# Nanobody Variants Against a Zinc Ribbon Domain-Containing Protein

The target is a zinc ribbon domain-containing protein from an unclassified *Micromonospora*. Every structure and every effect described here is computed, with a structure prediction model's interface score standing in for laboratory measurement. Residues are numbered sequentially along each chain.

Target: MRRVPVNHPHWTLLGLVRCGYCGRTLLPEQAPGGPRAYACGPRCGRTWVDALTLEAMAVRTALAAIPALAIPTDRREAAALVAEMFRLVVVHDDQTDVVFVGYAN

Starting nanobody, the first incumbent: QVQLAETGGGLVQPGGARTLSCAASESIADSVILGWYRQAPGKPRELVAEILRSGTKRYGDSLKGRFTISRDNAANTVNLQMNNLAPEDTALYYCNALIRRGPIYFEYWGQGTQVTVSS

This is the structural model for those sequences.
């Protein structure tokens, strides 16, 4: 699996995703023609996290936390919303056990 | 409002030991990450230790196995055992916890407790 540039705009959770088992930051990864993923290093052994699914969960969680927020109309707005809302995303093995962490106050 | 209160700081001689305790005003049982950080004057705050909900423990690179983090969910505390203390361990030590509020978690910090290792 070939790693993609870390600053690519398609990665709305870049730098924010941590593994709930080993504590390391998951990095962007995408095989040619394959889905985007956040992946942990080889020592952890956890399965890859589908980027589109996780990024959609982040937006839904932000909207659930603050009902008055406007629904983002494109990826750039969604990335800005997520970056303003969350300091960290912790992902466990179960795809339903994802923890979104906001800033204090 | 979650409050975290550190205790156990003070003056200690080189080679000595100290246990810091952090009491939370709300349950830490569901906290996804609990941690200890420290900041010496003029330096950035640095990770000392953290414990994940899974039980995995991570430590700052400079500690060389001298520190141990633990959690006591029944007492609602997170503790830091520090051994073989040296003057470079002198710092303000902060407790940190990630605690759920509704659909998301928030990061909370204590006020800090000073540990001073005499030279």
């Amino acid at each position: 699996m070939r790693r993609v540039p870390v600053n690519h705009p398609h990665w709305t959770l870049l730098g924010l995703v941590r593994c709930g088992y080993c504590g390391r930051t998951l990095l962007p990864e995408q095989a040619p023609g394959g889905p985007r993923a956040y992946a942990c290093g080889p020592r952890c052994g956890r399965t890859w996290v589908d980027a589109l699914t996780l990024e959609a969960m982040a937006v839904r969680t932000a909207l659930a936390a603050i009902p008055a927020l406007a629904i983002p109309t494109d990826r750039r707005e969604a990335a800005a919303l997520v970056a303003e809302m969350f300091r960290l995303v912790v992902v466990h093995d179960d795809q339903t056990d994802v923890v979104f962490v906001g800033y204090a106050n | 409002q979650v409050q975290l209160a550190e205790t156990g700081g003070g003056l200690v001689q080189p080679g000595g030991a100290r246990t810091l305790s952090c009491a939370a005003s709300e349950s830490i049982a569901d906290s996804v990450i609990l941690g200890w950080y420290r900041q010496a004057p003029g330096k950035p705050r640095e990770l000392v230790a953290e414990i994940l909900r899974s039980g995995t423990k991570r430590y700052g690179d400079s500690l060389k196995g001298r520190f141990t983090i633990s959690r006591d969910n029944a007492a609602n505390t997170v503790n830091l055992q520090m051994n073989n203390l040296a003057p470079e361990d002198t710092a303000l030590y902060y407790c940190n916890a990630l605690i759920r509020r509704g659909p998301i978690y928030f990061e909370y910090w204590g006020q800090g407790t000073q540990v001073t290792v005499s030279s």

## V32Y/E50I/T56K

This variant joins one CDR1 mutation, V32Y, to two in CDR2, E50I and T56K. It is predicted to bind more weakly than the starting design, which remains the incumbent. In the incumbent, V32 packs against the target's V90 and V99, E50 forms a salt bridge with the target's R18, and T56 hydrogen-bonds through its side chain to the backbone of Y21. In the variant, Y32 has no steady partner and I50 makes only slight contact, while K56 gains a salt bridge with the target's D93. The whole pose also shifts. Replacing an acid that faces R18 with a greasy side chain probably costs something, but the three effects cannot be separated.

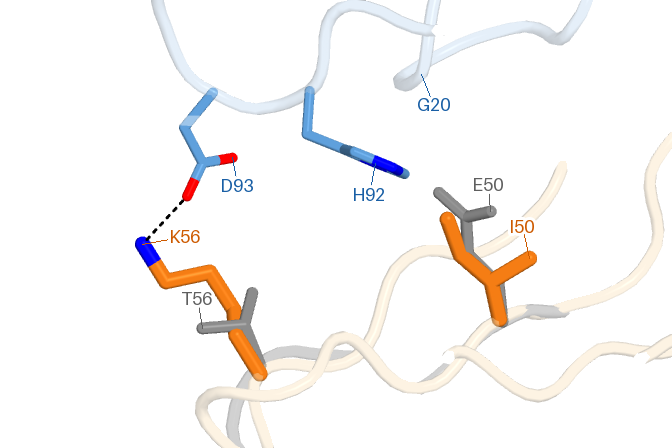
Close-up of T56K and E50I, with the old side chains in gray, the new ones in orange and target residues G20, H92 and D93 in blue; the old binder is laid onto the new pose. Here and below, any dashes link polar atoms that lie close in one sampled model; the text goes by what most predictions agree on, which may be fewer bonds.

## I33L/L52A/I104L

Here I33L in CDR1, L52A in CDR2 and I104L in CDR3 are made together. The combination is predicted to be very damaging, and the incumbent stays. Before the change, I33 touches the target only lightly, L52 packs on G20, and I104 sits against the target's A65, F86 and F100. The model cannot settle on a reliable placement for the variant, so its new contacts are unknown. L52A removes hydrophobic bulk, which may contribute, but the result belongs to all three mutations.

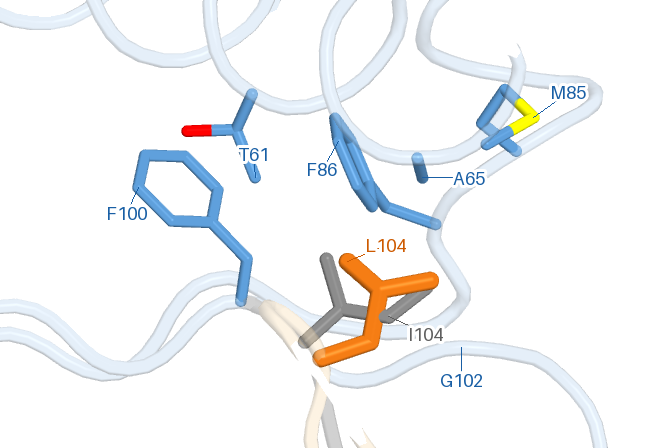
Close-up of I104L, with target residues T61, A65, M85, F86, F100 and G102 drawn.

## R58W

R58W, a single CDR2 mutation, is much less likely to bind, by the model, and is not carried forward. In the incumbent, R58 lies close to the target's R18, a like-charge pairing, yet its side chain also hydrogen-bonds to the backbone of G23 and packs on that glycine. Tryptophan removes the charge clash but brings a large aromatic ring, and the predicted complex loses its definition. The likely inference is that this spot suits a polar side chain better than a bulky ring.

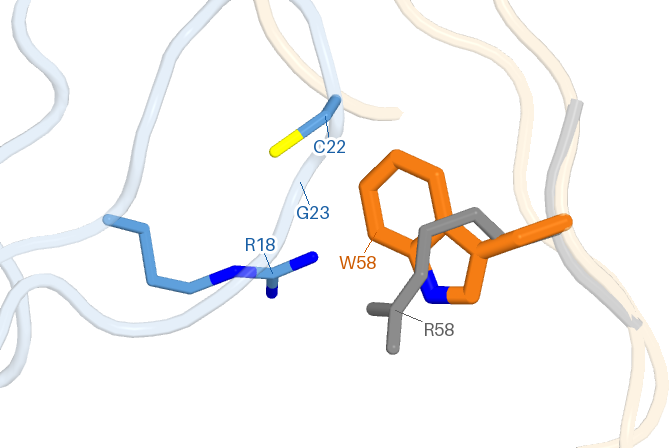
Close-up of R58W, the variant laid onto the earlier design's pose, with target residues R18, C22 and G23 drawn.

## Y105K

Y105K, in CDR3, is predicted to be severely harmful, so the incumbent is unchanged. Y105 packs on the target's V99 and V101, and its backbone hydrogen-bonds to the backbone of F100 and G102. Lysine still has a backbone, but it replaces an aromatic ring with a charged chain beside two valines. That mismatch is a plausible cause, though no trustworthy pose exists in which to check it.

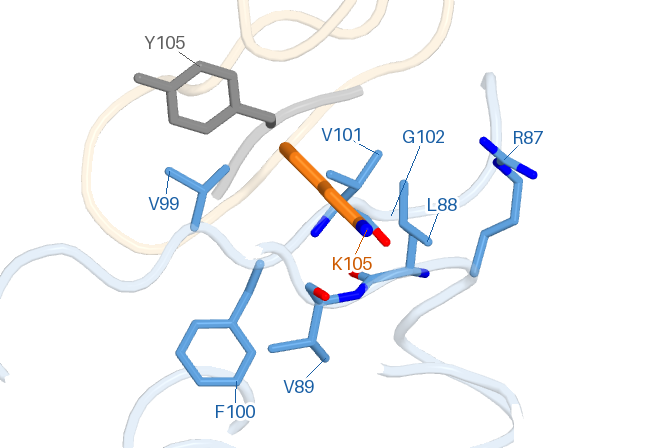
Close-up of Y105K, the variant laid onto the earlier design's pose, with target residues R87, L88, V89, V99, F100, V101 and G102 drawn.

## L52D/R53N/P103Y

Two CDR2 mutations, L52D and R53N, are combined with P103Y in CDR3. Together they are predicted to weaken binding greatly, and the incumbent holds. L52 packs on the target's G20, R53 hydrogen-bonds to H92 and forms a salt bridge with D97, and P103 packs on A65. Asparagine carries no charge, so it cannot replace the salt bridge to D97, and L52D puts an acid where a hydrophobic residue was. Either could matter; the model offers no dependable arrangement that would tell them apart.

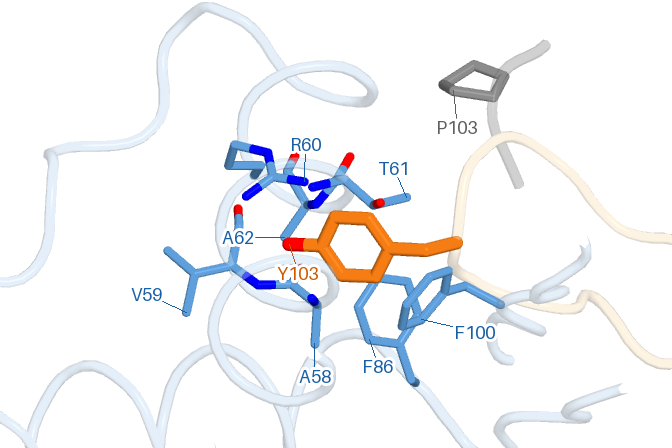
Close-up of P103Y, the variant laid onto the earlier design's pose, with target residues A58, V59, R60, T61, A62, F86 and F100 drawn.

## R53A

R53A changes one CDR2 residue and is predicted to be highly damaging; the incumbent stays in place. This arginine gives the incumbent both a hydrogen bond to the target's H92 and a salt bridge with its D97. Alanine can make neither interaction with its side chain. Losing the positive charge opposite D97 is the simplest explanation for the model's loss of confidence in the complex.

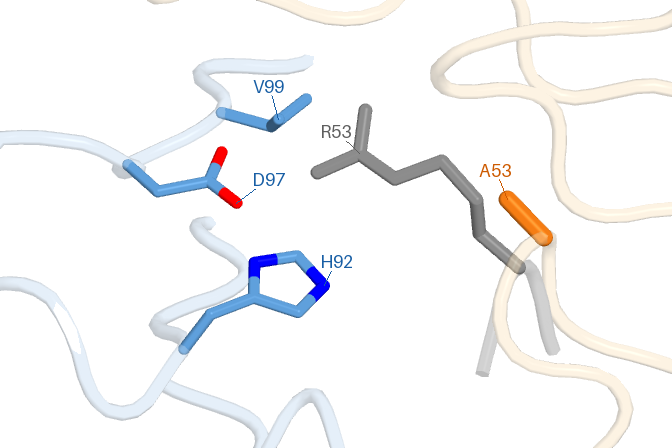
Close-up of R53A, the variant laid onto the earlier design's pose, with target residues H92, D97 and V99 drawn.

## L52Y/S54D/F106R

This variant carries L52Y and S54D in CDR2 and F106R in CDR3. By the model it is far less likely to bind, and the incumbent is kept. L52 and S54 both meet the target's G20, the first by packing and the second through a side-chain hydrogen bond to its backbone, while F106 packs on G102 and Y103. F106R swaps a hydrophobic ring for a charged chain, a possible source of trouble. With no firm pose and three simultaneous changes, the blame cannot be assigned.

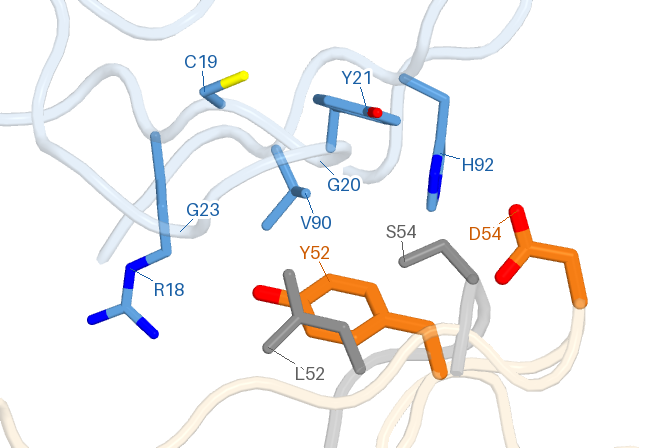
Close-up of L52Y and S54D, with target residues R18, C19, G20, Y21, G23, V90 and H92 drawn.

## S54E

S54E, alone in CDR2, is predicted to bind more tightly and becomes the new incumbent. S54 had hydrogen-bonded to the backbone of the target's G20; E54 gives that up and packs on H92 instead. Nearby, L52 moves its packing from G20 to C22, and T56 no longer packs on C22. The longer side chain's reach to H92 may be what helps, although the contacts show losses as well as gains.

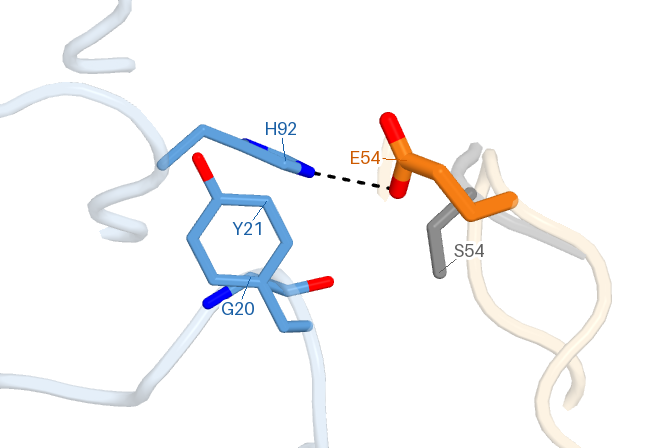
Close-up of S54E, with target residues G20, Y21 and H92 drawn.

## V32L

V32L, in CDR1, is predicted to be strongly harmful to the S54E incumbent, which remains. V32 packs between CDR1 and the target's V90 and V99. Leucine is just as hydrophobic but larger, so polarity is not the issue; the extra size may fit poorly here. The model gives no clear binding arrangement to confirm that.

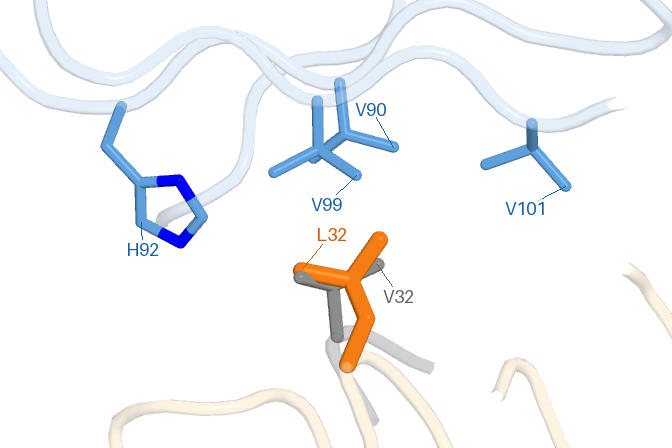
Close-up of V32L, with target residues V90, H92, V99 and V101 drawn.

## L52F

The CDR2 mutation L52F is predicted to bind more weakly, leaving the incumbent as it was. L52 packs on the target's C22, whereas F52 packs on G20 and G23. The new side chain is therefore not short of contacts, and their number does not explain the loss. A bulky aromatic ring may simply suit this spot less well than leucine.

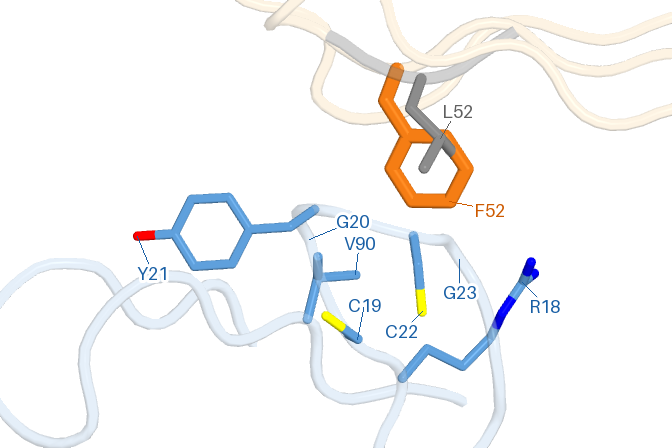
Close-up of L52F, with target residues R18, C19, G20, Y21, C22, G23 and V90 drawn.

## R58G

R58G returns to the CDR2 arginine near the target's R18 and is predicted to be extremely damaging. The incumbent is retained. Glycine relieves the like-charge pairing, but it also has no side chain with which to hydrogen-bond to the backbone of G23 or pack there. Removing the charge is evidently not enough by itself in the model, and the missing polar side chain is a reasonable suspect.

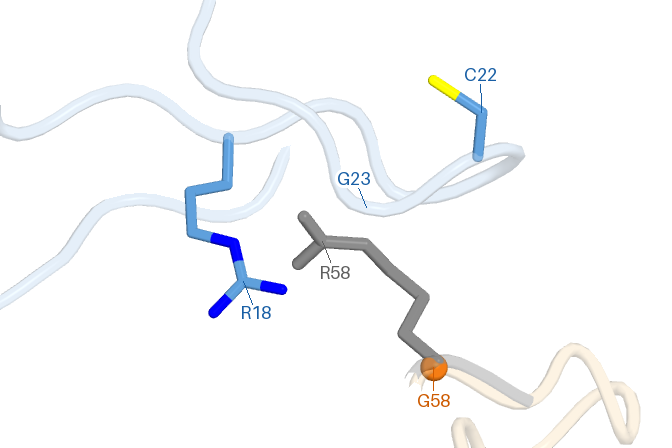
Close-up of R58G, the variant laid onto the earlier design's pose, with target residues R18, C22 and G23 drawn.

## F106L

F106L, in CDR3, is predicted to be advantageous, and it joins S54E in a new incumbent. F106 packs on the target's G102, Y103 and N105; L106 keeps only G102. L52 also stops packing on C22. The prediction thus improves while listed contacts fall, so the contacts do not explain it. At most, they suggest that a smaller hydrophobic residue is enough here.

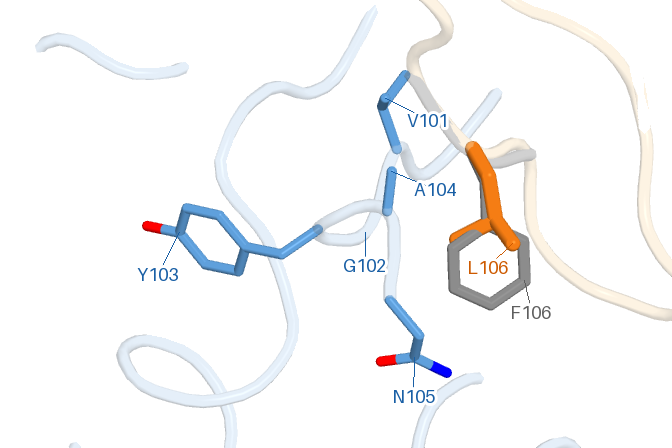
Close-up of F106L, with target residues V101, G102, Y103, A104 and N105 drawn.

## L52E/R53F/Y105N

L52E and R53F in CDR2 are paired with Y105N in CDR3. The variant is predicted to bind far more weakly, and the incumbent stands. L52 now has only light contact with the target, but R53 still bonds to H92 and D97, and Y105 still packs on V99 and V101. Phenylalanine cannot supply the positive charge that faces D97, and asparagine has no aromatic ring for the valines. Both losses are likely contributors, though this combination cannot rank them.

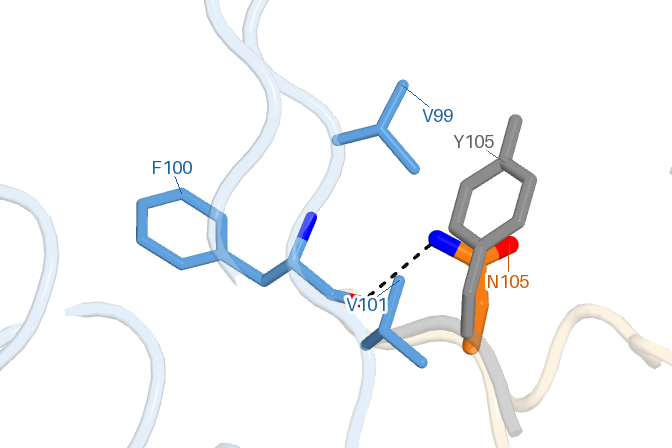
Close-up of Y105N, with target residues V99, F100 and V101 drawn.

## P103I

P103I, in CDR3, is predicted to be tolerated: there is no meaningful difference, and the incumbent keeps P103. Both proline and isoleucine pack on the target's A64 and A65, and L52 regains packing on C22. One hydrophobic side chain replacing another against two alanines is consistent with so small an effect.

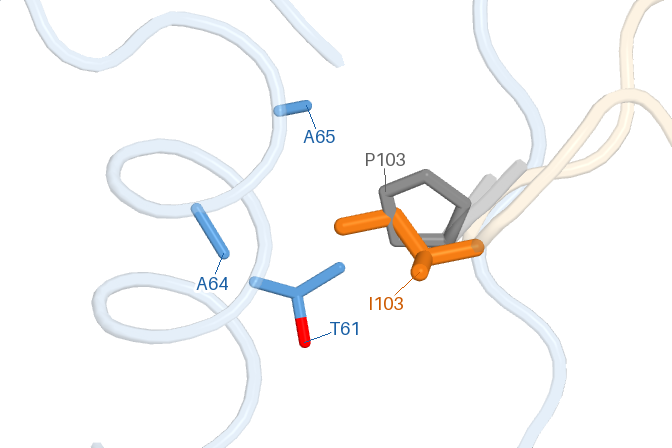
Close-up of P103I, with target residues T61, A64 and A65 drawn.

## S31A/R58N/L98I

This variant combines S31A in CDR1, R58N in CDR2 and L98I in CDR3. The set is predicted to be helpful and is carried forward as the new incumbent. Residue 31 has no steady target contact before or after, and residue 98 packs on V101 either way. R58 loses its place beside the like-charged R18 and its bond to G23, while N58 hydrogen-bonds through its side chain to the backbone of C22. A neutral polar residue could plausibly suit this site, but the gain belongs to the set.

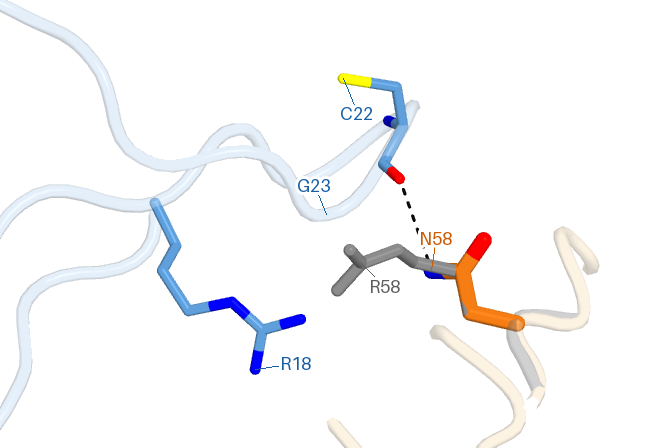
Close-up of R58N, with target residues R18, C22 and G23 drawn.

## V32L, on the current incumbent

V32L is made again, now alongside all the mutations carried forward. It is predicted to be much worse than the incumbent, which is unchanged. This time a pose is available, and L32 packs on the target's V90 and V99 just as V32 does. I104 gains packing on F100, while P103 loses A64. Leucine's extra size remains a possible cause, but the contacts do not account for such a large drop.

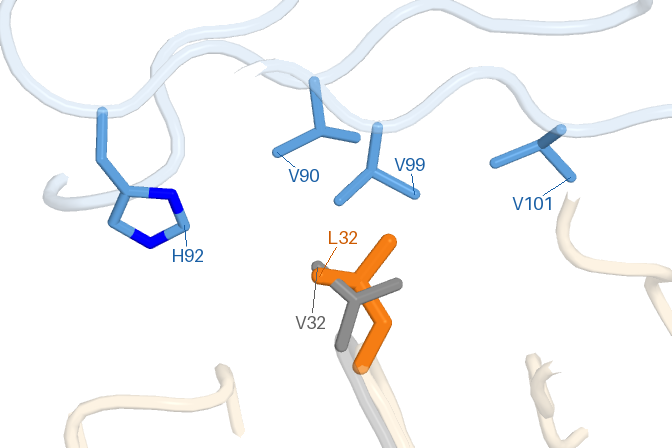
Close-up of V32L, with target residues V90, H92, V99 and V101 drawn.

## The final design

The best design carries S31A, S54E, R58N, L98I and F106L, and is predicted to bind much more tightly than the starting nanobody.

Final nanobody: QVQLAETGGGLVQPGGARTLSCAASESIADAVILGWYRQAPGKPRELVAEILREGTKNYGDSLKGRFTISRDNAANTVNLQMNNLAPEDTALYYCNAIIRRGPIYLEYWGQGTQVTVSS

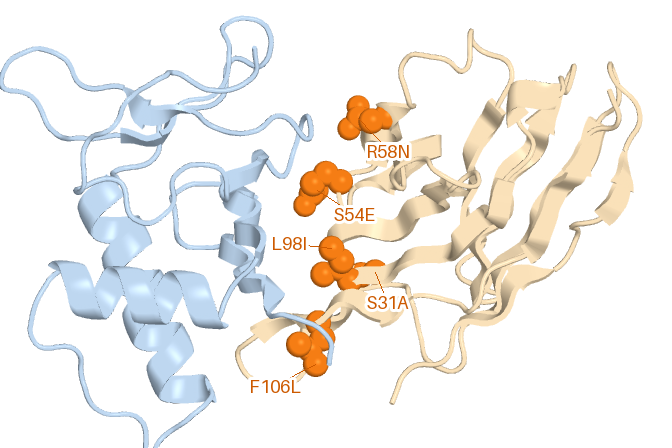
The whole final complex, with the target in pale blue, the binder in pale orange and the side chains that differ from the start as orange spheres.

## What this target wants from a binder

The predictions favor a CDR2 that matches the target's charges and exposed backbone. Position 53 wants arginine, for H92 and D97; alanine alone is very damaging. E50 pairs with R18 and looks worth keeping, though its replacement was tried only in a group. Position 54 favors glutamate, even with D97's like charge nearby. Position 58 seems to want a modest polar side chain that can reach the target's backbone: tryptophan and glycine both fail, while asparagine appears within a successful set. Leucine is the best residue tried at position 52, where phenylalanine is worse.

In CDR1, valine at 32 is favored against V90 and V99, and even leucine is predicted to be harmful. In CDR3, Y105 should stay aromatic beside V99 and V101, since lysine is damaging. Position 106 favors leucine over phenylalanine, and position 103 accepts proline or isoleucine against the alanines. E107 is worth preserving for its salt bridge with R87, although no mutation tests it. Above all, the predictions advise against losing R53's charge, placing lysine at 105, or enlarging V32.